Interviewer: The target is an orphan protein from Photobacterium: MDKQQAIYQIMSFGPERDSAFSIYLNAEPSADNAPFIVTKPLLIKVLNKYLTHEIDDDDLEQWANLINFRDDIDGDAIEDWLYALGNQEMMGNNGNKKANIERMLALLNHQ

The starting nanobody, numbered sequentially along its chain: QVQLVESGGGLVQAGGSLRLSCAASGFTLNNNLLGWYRQAPGKEREFVAAIFSRGDRAYYADSVKGRFTISRDNAKNTVYLQMNSLKPEDTAVYYCAVSKPRSSRGEPAKTYWGQGTQVTVSS

Designer: All structures and binding outcomes here come from computational predictions, not measurements.

Interviewer: What happens in the first round, with N32G and S99K?

Designer: Predicted affinity decreases sharply from the starting design, our reference. Lys99 in CDR3 rests against the target's Phe69, which serine only grazed, while CDR1 position 32 loses its faint contact there. The binder's Asn31 and Phe52 also leave Phe69, and Asn31 loses its hydrogen bond to the target's Asn65. Either mutation could be responsible.

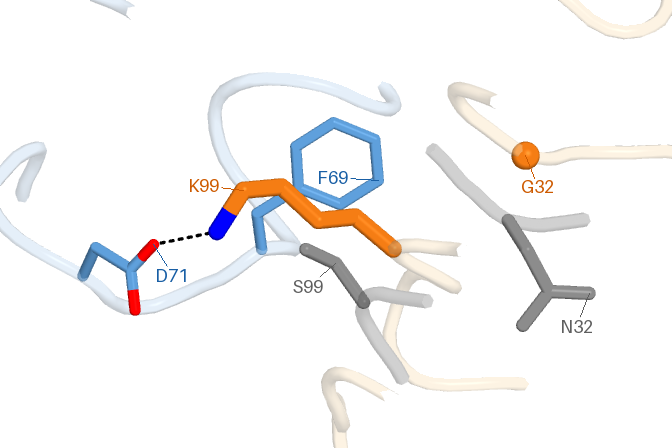
S99K and N32G near Phe69 and Asp71, with old side chains gray, new ones orange and target residues blue. The close-ups each come from a single predicted structure, whose polar contacts are dashed; the description keeps to bonds found in a majority of the models.

Interviewer: How about F52A with R102E?

Designer: There is a large decrease in predicted affinity, and no reliable pose. In the reference, Phe52 in CDR2 lies against the target's Gln62, Leu66 and Phe69, while Arg102 in CDR3 hydrogen-bonds to the backbone of Asn68 and Arg70. Losing the ring and reversing the charge could each hurt.

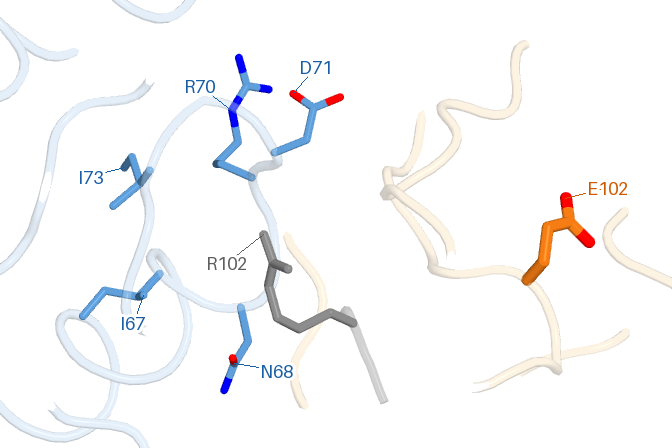
R102E overlaid on the earlier pose, near the target's Asn68, Arg70 and Asp71.

Interviewer: And N30S with P101A?

Designer: Predicted affinity is essentially unchanged, so the reference stays. Position 30 in CDR1 makes no lasting contact either way. Ala101 in CDR3 meets the target's Asn68 and Phe69 as proline does, suggesting the proline ring is dispensable.

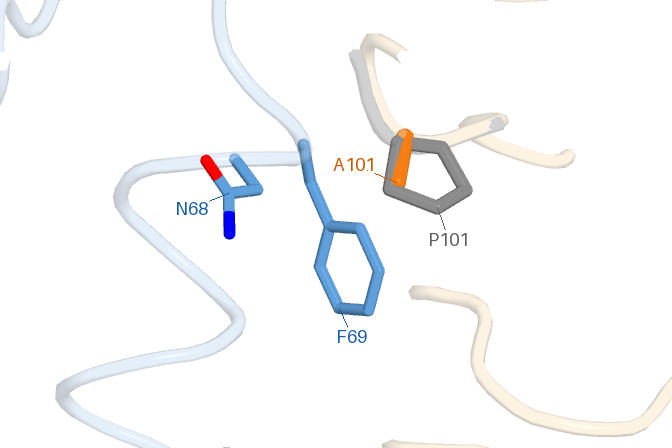
P101A beside the target's Asn68 and Phe69.

Interviewer: What do Y59V and K100N do?

Designer: They greatly decrease predicted affinity and leave the pose uncertain. The reference's Tyr59 in CDR2 hydrogen-bonds to the target's Arg17 and leans on Phe21, whereas Lys100 in CDR3 hardly reaches the target. Valine has neither hydroxyl nor ring, making it the likelier cause, though it isn't tested alone.

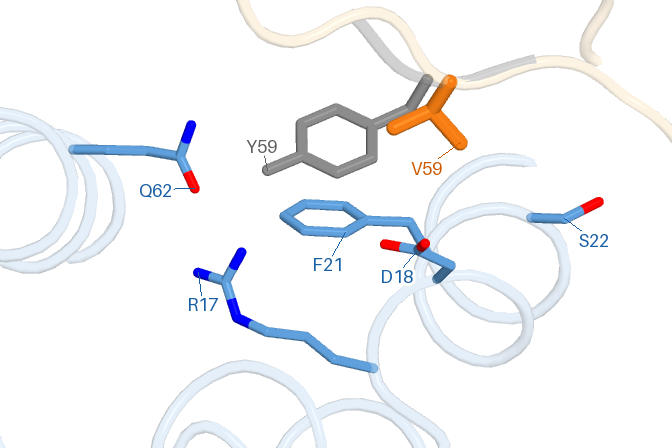
Y59V with the target's Arg17, Asp18 and Phe21.

Interviewer: Next, R54K and R102G?

Designer: Predicted affinity decreases. Lys54 in CDR2 keeps the salt bridge to the target's Glu61 and the backbone bond to Gln62, but loses arginine's hydrogen bonds to Gly86 and Asn87. Gly102, lacking a side chain, retains only the backbone bond to the target's Asn68.

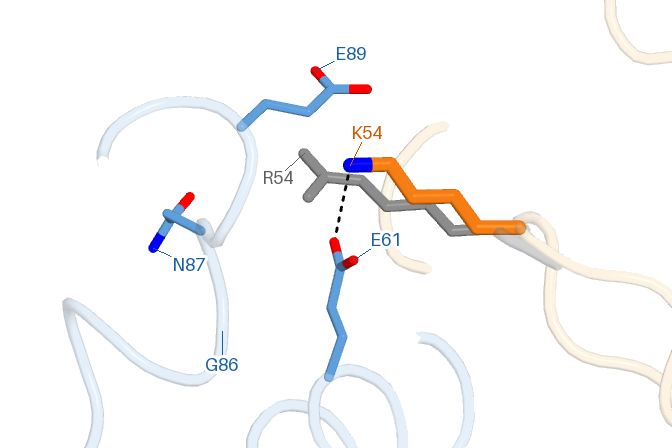
R54K near the target's Glu61, Gly86 and Asn87.

Interviewer: What about F52H alone?

Designer: The decrease in predicted affinity is steep, with no dependable pose, and here one mutation accounts for it. Histidine is smaller and more polar than phenylalanine, so it probably suits the greasy patch at the target's Leu66 and Phe69 poorly.

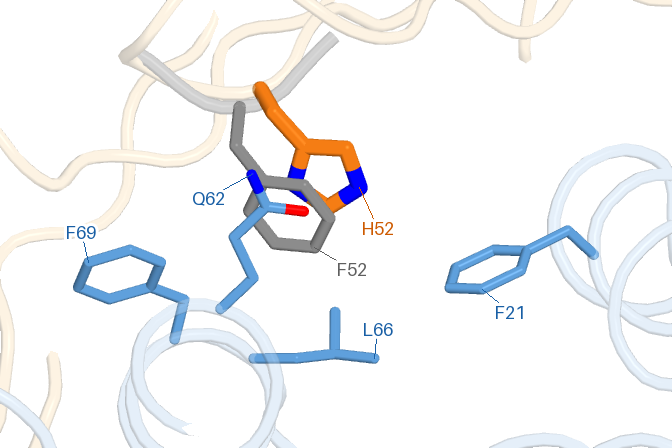
F52H among the target's Phe21, Gln62, Leu66 and Phe69.

Interviewer: And L33R with R57Q?

Designer: Predicted affinity decreases heavily, and the binder can't be placed with confidence. Leu33 in CDR1 normally sits against the target's Phe69, where arginine may bury a charge. Glutamine at CDR2 position 57 can't replace the salt bridge to the target's Asp59. Either could contribute.

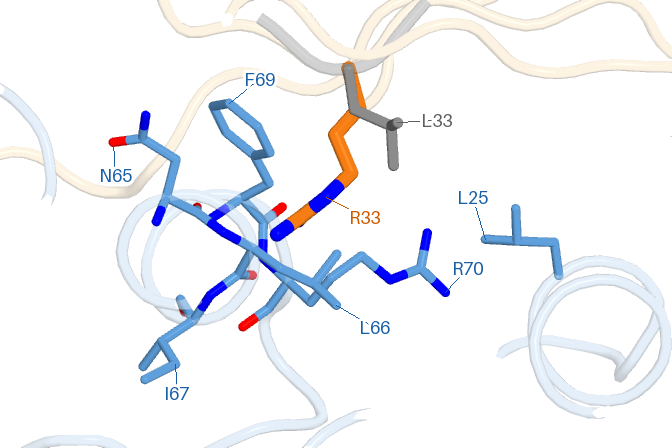
L33R superimposed on the earlier pose, near the target's Leu25, Leu66 and Phe69.

Interviewer: How does R54K fare with A109P?

Designer: Predicted affinity holds level, and neither is kept. Lys54 sheds the same hydrogen bonds as before, while Pro109 in CDR3 adds the target's Asp71 to alanine's contacts with Phe69 and Arg70. That points to R102G as the earlier problem, unless proline is compensating here.

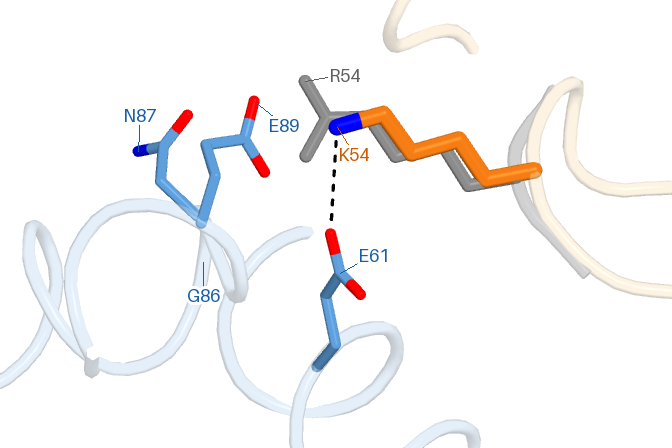
R54K alongside the target's Glu61, Gly86 and Asn87.

Interviewer: What comes of F52Q and P101Y?

Designer: A large decrease in predicted affinity, without a trustworthy pose. Glutamine puts another polar group at the binder's position 52, and tyrosine may crowd the spot where proline meets the target's Asn68 and Phe69. Their effects can't be separated.

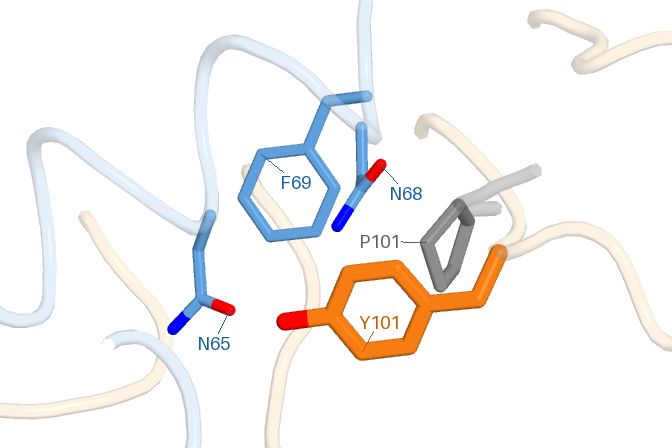
P101Y laid over the earlier pose, beside the target's Asn65, Asn68 and Phe69.

Interviewer: And K100V with P101A?

Designer: Predicted affinity increases, and this becomes the reference. The contacts don't explain it: Val100 only brushes the target's Asn68 and Phe69, as lysine did, and Ala101 keeps proline's contacts. Since P101A looked neutral beside N30S, valine may be helping, perhaps through loop shape.

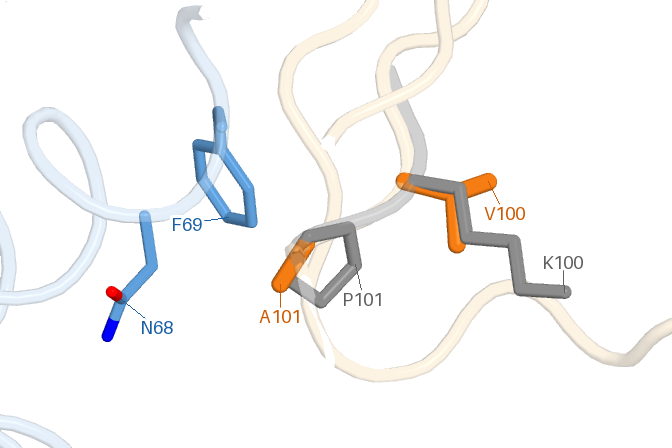
K100V and P101A by the target's Asn68 and Phe69.

Interviewer: Then N31D and R102S?

Designer: Predicted affinity decreases substantially. Asp31 in CDR1 loses the hydrogen bond to the target's Asn65 and most of its contact with Phe69. Ser102 gives up all of arginine's contacts with the target's Ile67, Asn68 and Arg70. New contacts elsewhere, including the binder's Ser99 bonding to Arg70, apparently don't compensate.

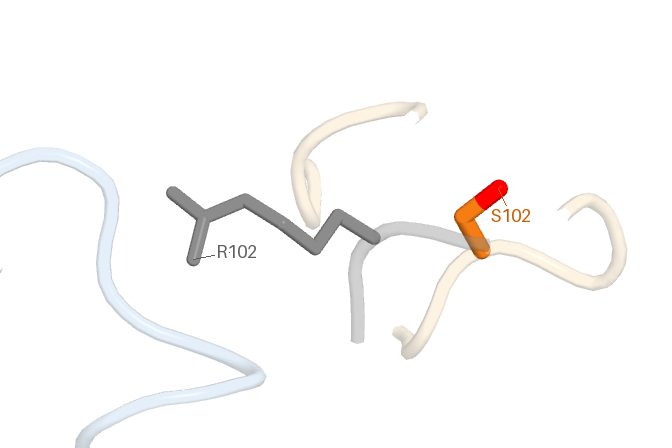
R102S with the old binder laid onto the new pose, and no target residue close enough to draw.

Interviewer: What does G106S do by itself?

Designer: It increases predicted affinity and joins the reference. Neither residue at this CDR3 position holds a contact, so the effect is presumably indirect, perhaps a less flexible loop. The binder's Arg102 trades its bond to the target's Ile67 for a salt bridge with Asp71, Arg105 meets the target's Asp76, and Phe52 reaches the target's Phe21.

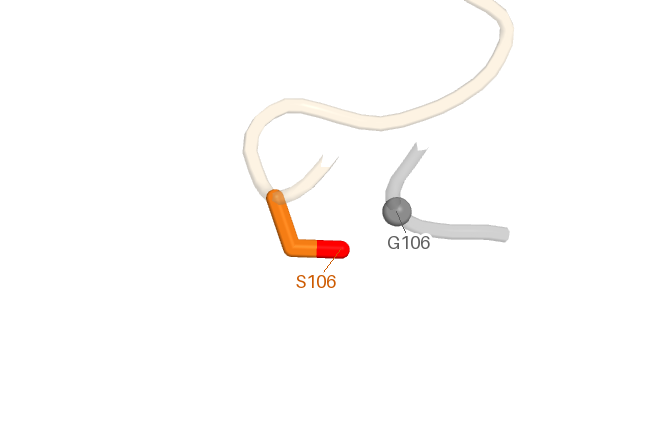
G106S, with no target residue near enough to draw.

Interviewer: How about R54N and S99Y?

Designer: Predicted affinity increases, so both carry forward. Tyr99 spans the target's Leu25, Phe69 and Arg70, where serine met only Phe69. Asn54 gives up the Glu61 salt bridge but keeps the backbone bond to Gln62. The binder's Leu33 now reaches Leu25 too, and Arg105 shifts from the target's Glu79 to Ile73 and Asp74. Broader hydrophobic contact is a plausible reason, though neither mutation is isolated.

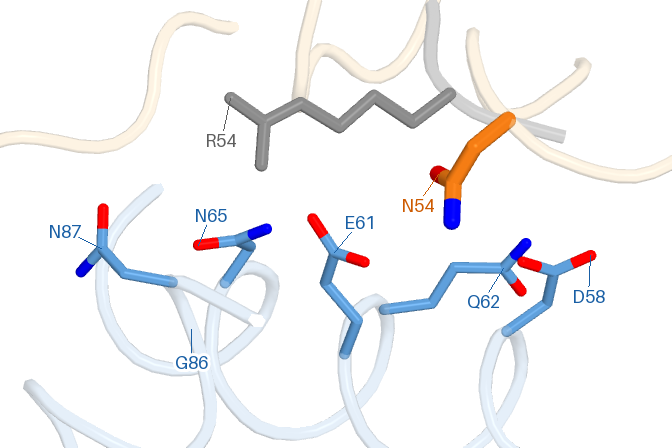
R54N near the target's Glu61, Gln62 and Asn65.

Interviewer: And L33V with N54K?

Designer: These bring a steep decrease in predicted affinity. The shorter Val33 keeps the target's Phe69 but loses Leu25, as does the binder's Tyr99. Lys54 restores the salt bridge to the target's Glu61 while leaving Gln62. Lysine seemed tolerable there earlier, so I suspect the lost packing.

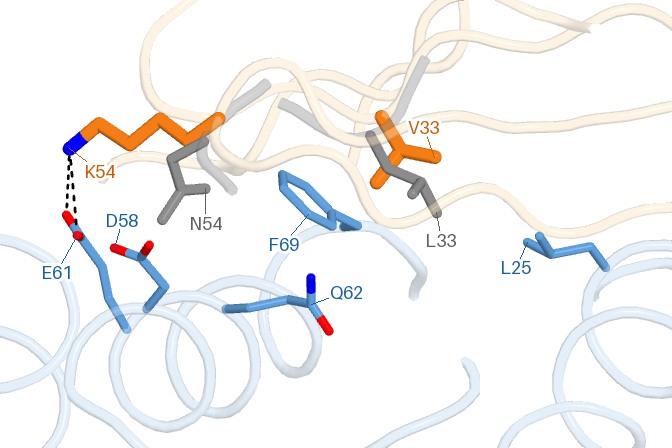
L33V and N54K with the target's Leu25, Glu61, Gln62 and Phe69.

Interviewer: What about N54I and A109V?

Designer: Predicted affinity barely moves, and the reference stands. Ile54 touches the target's Glu61 and preserves the bond to Gln62, which uses the binder's backbone and so needs no polar side chain. Position 109 swaps the target's Arg70 for Asp71.

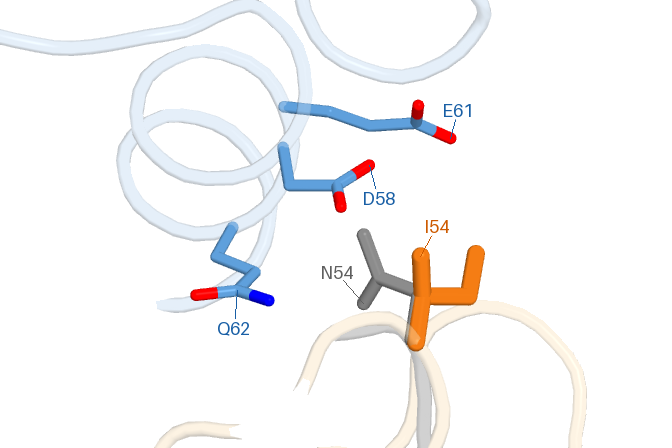
N54I beside the target's Asp58, Glu61 and Gln62.

Interviewer: Next, F52Y with Y99S?

Designer: Here predicted affinity decreases. Tyr52 keeps phenylalanine's contacts, but Ser99 loses the target's Leu25 and Arg70, and the binder's Leu33 and Tyr37 also let go of Leu25. That fits Tyr99 supporting this patch, although the new hydroxyl at 52 may cost something too.

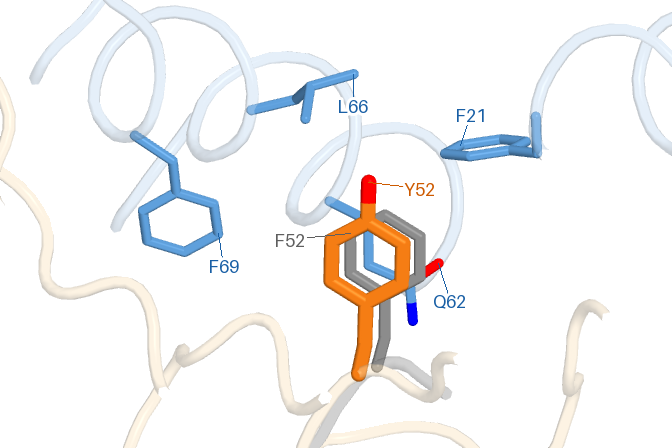
F52Y among the target's Phe21, Gln62, Leu66 and Phe69.

Interviewer: And F52W with R57K?

Designer: Predicted affinity increases, giving a new reference. Trp52 adds the target's Leu66 to Phe21, Gln62 and Phe69, perhaps filling the patch more fully. Lys57 moves the salt bridge from the target's Asp59 to Asp18. The binder's Asn31 gains a hydrogen bond to Glu61, while Tyr59 loses its bond to Arg17. The credit belongs to the pair.

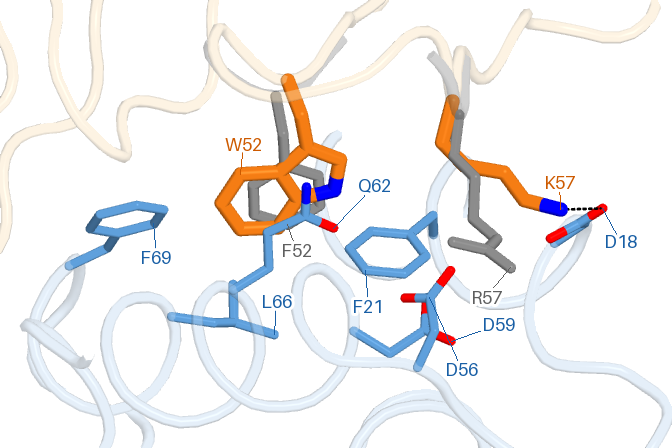
F52W and R57K with the target's Asp18, Phe21, Asp59, Leu66 and Phe69.

Interviewer: What happens with W52F and V100K?

Designer: Together they decrease predicted affinity. Phe52 touches the same target residues as tryptophan, and Lys100 stays as peripheral as valine, so their contacts say little about why. The binder's Asn31 switches its hydrogen bond from the target's Glu61 to Asn65. The result is consistent with a preference for tryptophan, valine or both.

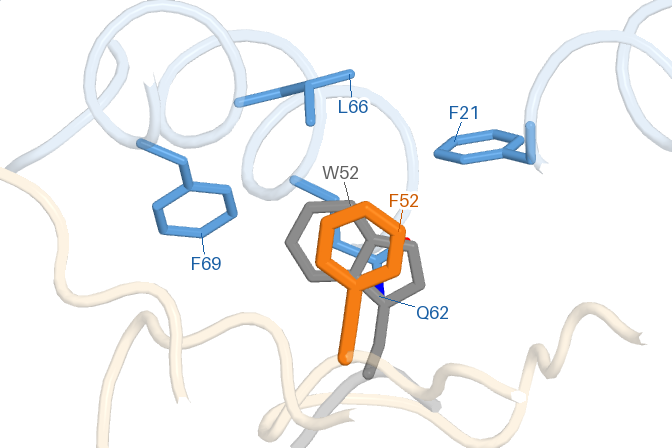
W52F near the target's Phe21, Gln62, Leu66 and Phe69.

Interviewer: Which design comes out best overall?

Designer: The one carrying F52W, R54N, R57K, S99Y, K100V, P101A and G106S. Its predicted affinity is far above the start's, and its modelled interface is confident.

Its sequence is: QVQLVESGGGLVQAGGSLRLSCAASGFTLNNNLLGWYRQAPGKEREFVAAIWSNGDKAYYADSVKGRFTISRDNAKNTVYLQMNSLKPEDTAVYYCAVYVARSSRSEPAKTYWGQGTQVTVSS

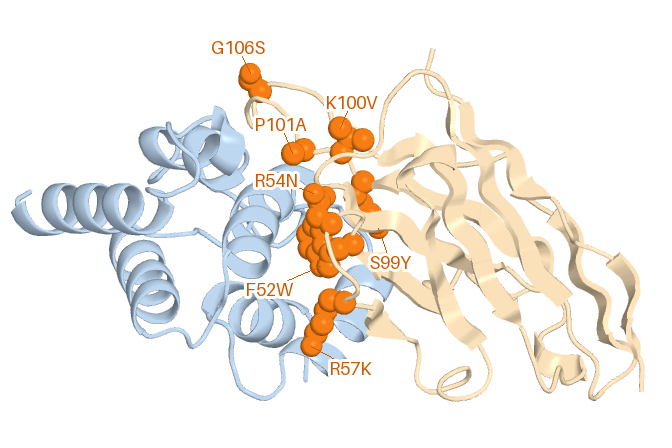
The final complex, with the target pale blue, the binder pale orange and side chains that differ from the start as orange spheres.

Interviewer: So what does this target want from a binder?

Designer: The predictions favor covering its helical patch of Phe21, Leu25, Leu66 and Phe69 with large hydrophobic side chains: the binder's Trp52, Tyr99, Leu33 and Tyr59, supported by framework Tyr37 and Phe47. Around that, they favor positive residues facing the target's acids, with Lys57 at Asp18, Arg102 at Asp71 and Arg105 at Asp74, and neutral Asn31 bonding to Glu61. In CDR3 they favor Ser106 and the pairing of Val100 with a small Ala101. Positions 54 and 109 look more forgiving.

They disfavor histidine at 52 and, on evidence from paired mutations, other small or polar residues there, shortening or charging Leu33, removing Tyr59's ring, and replacing Arg102.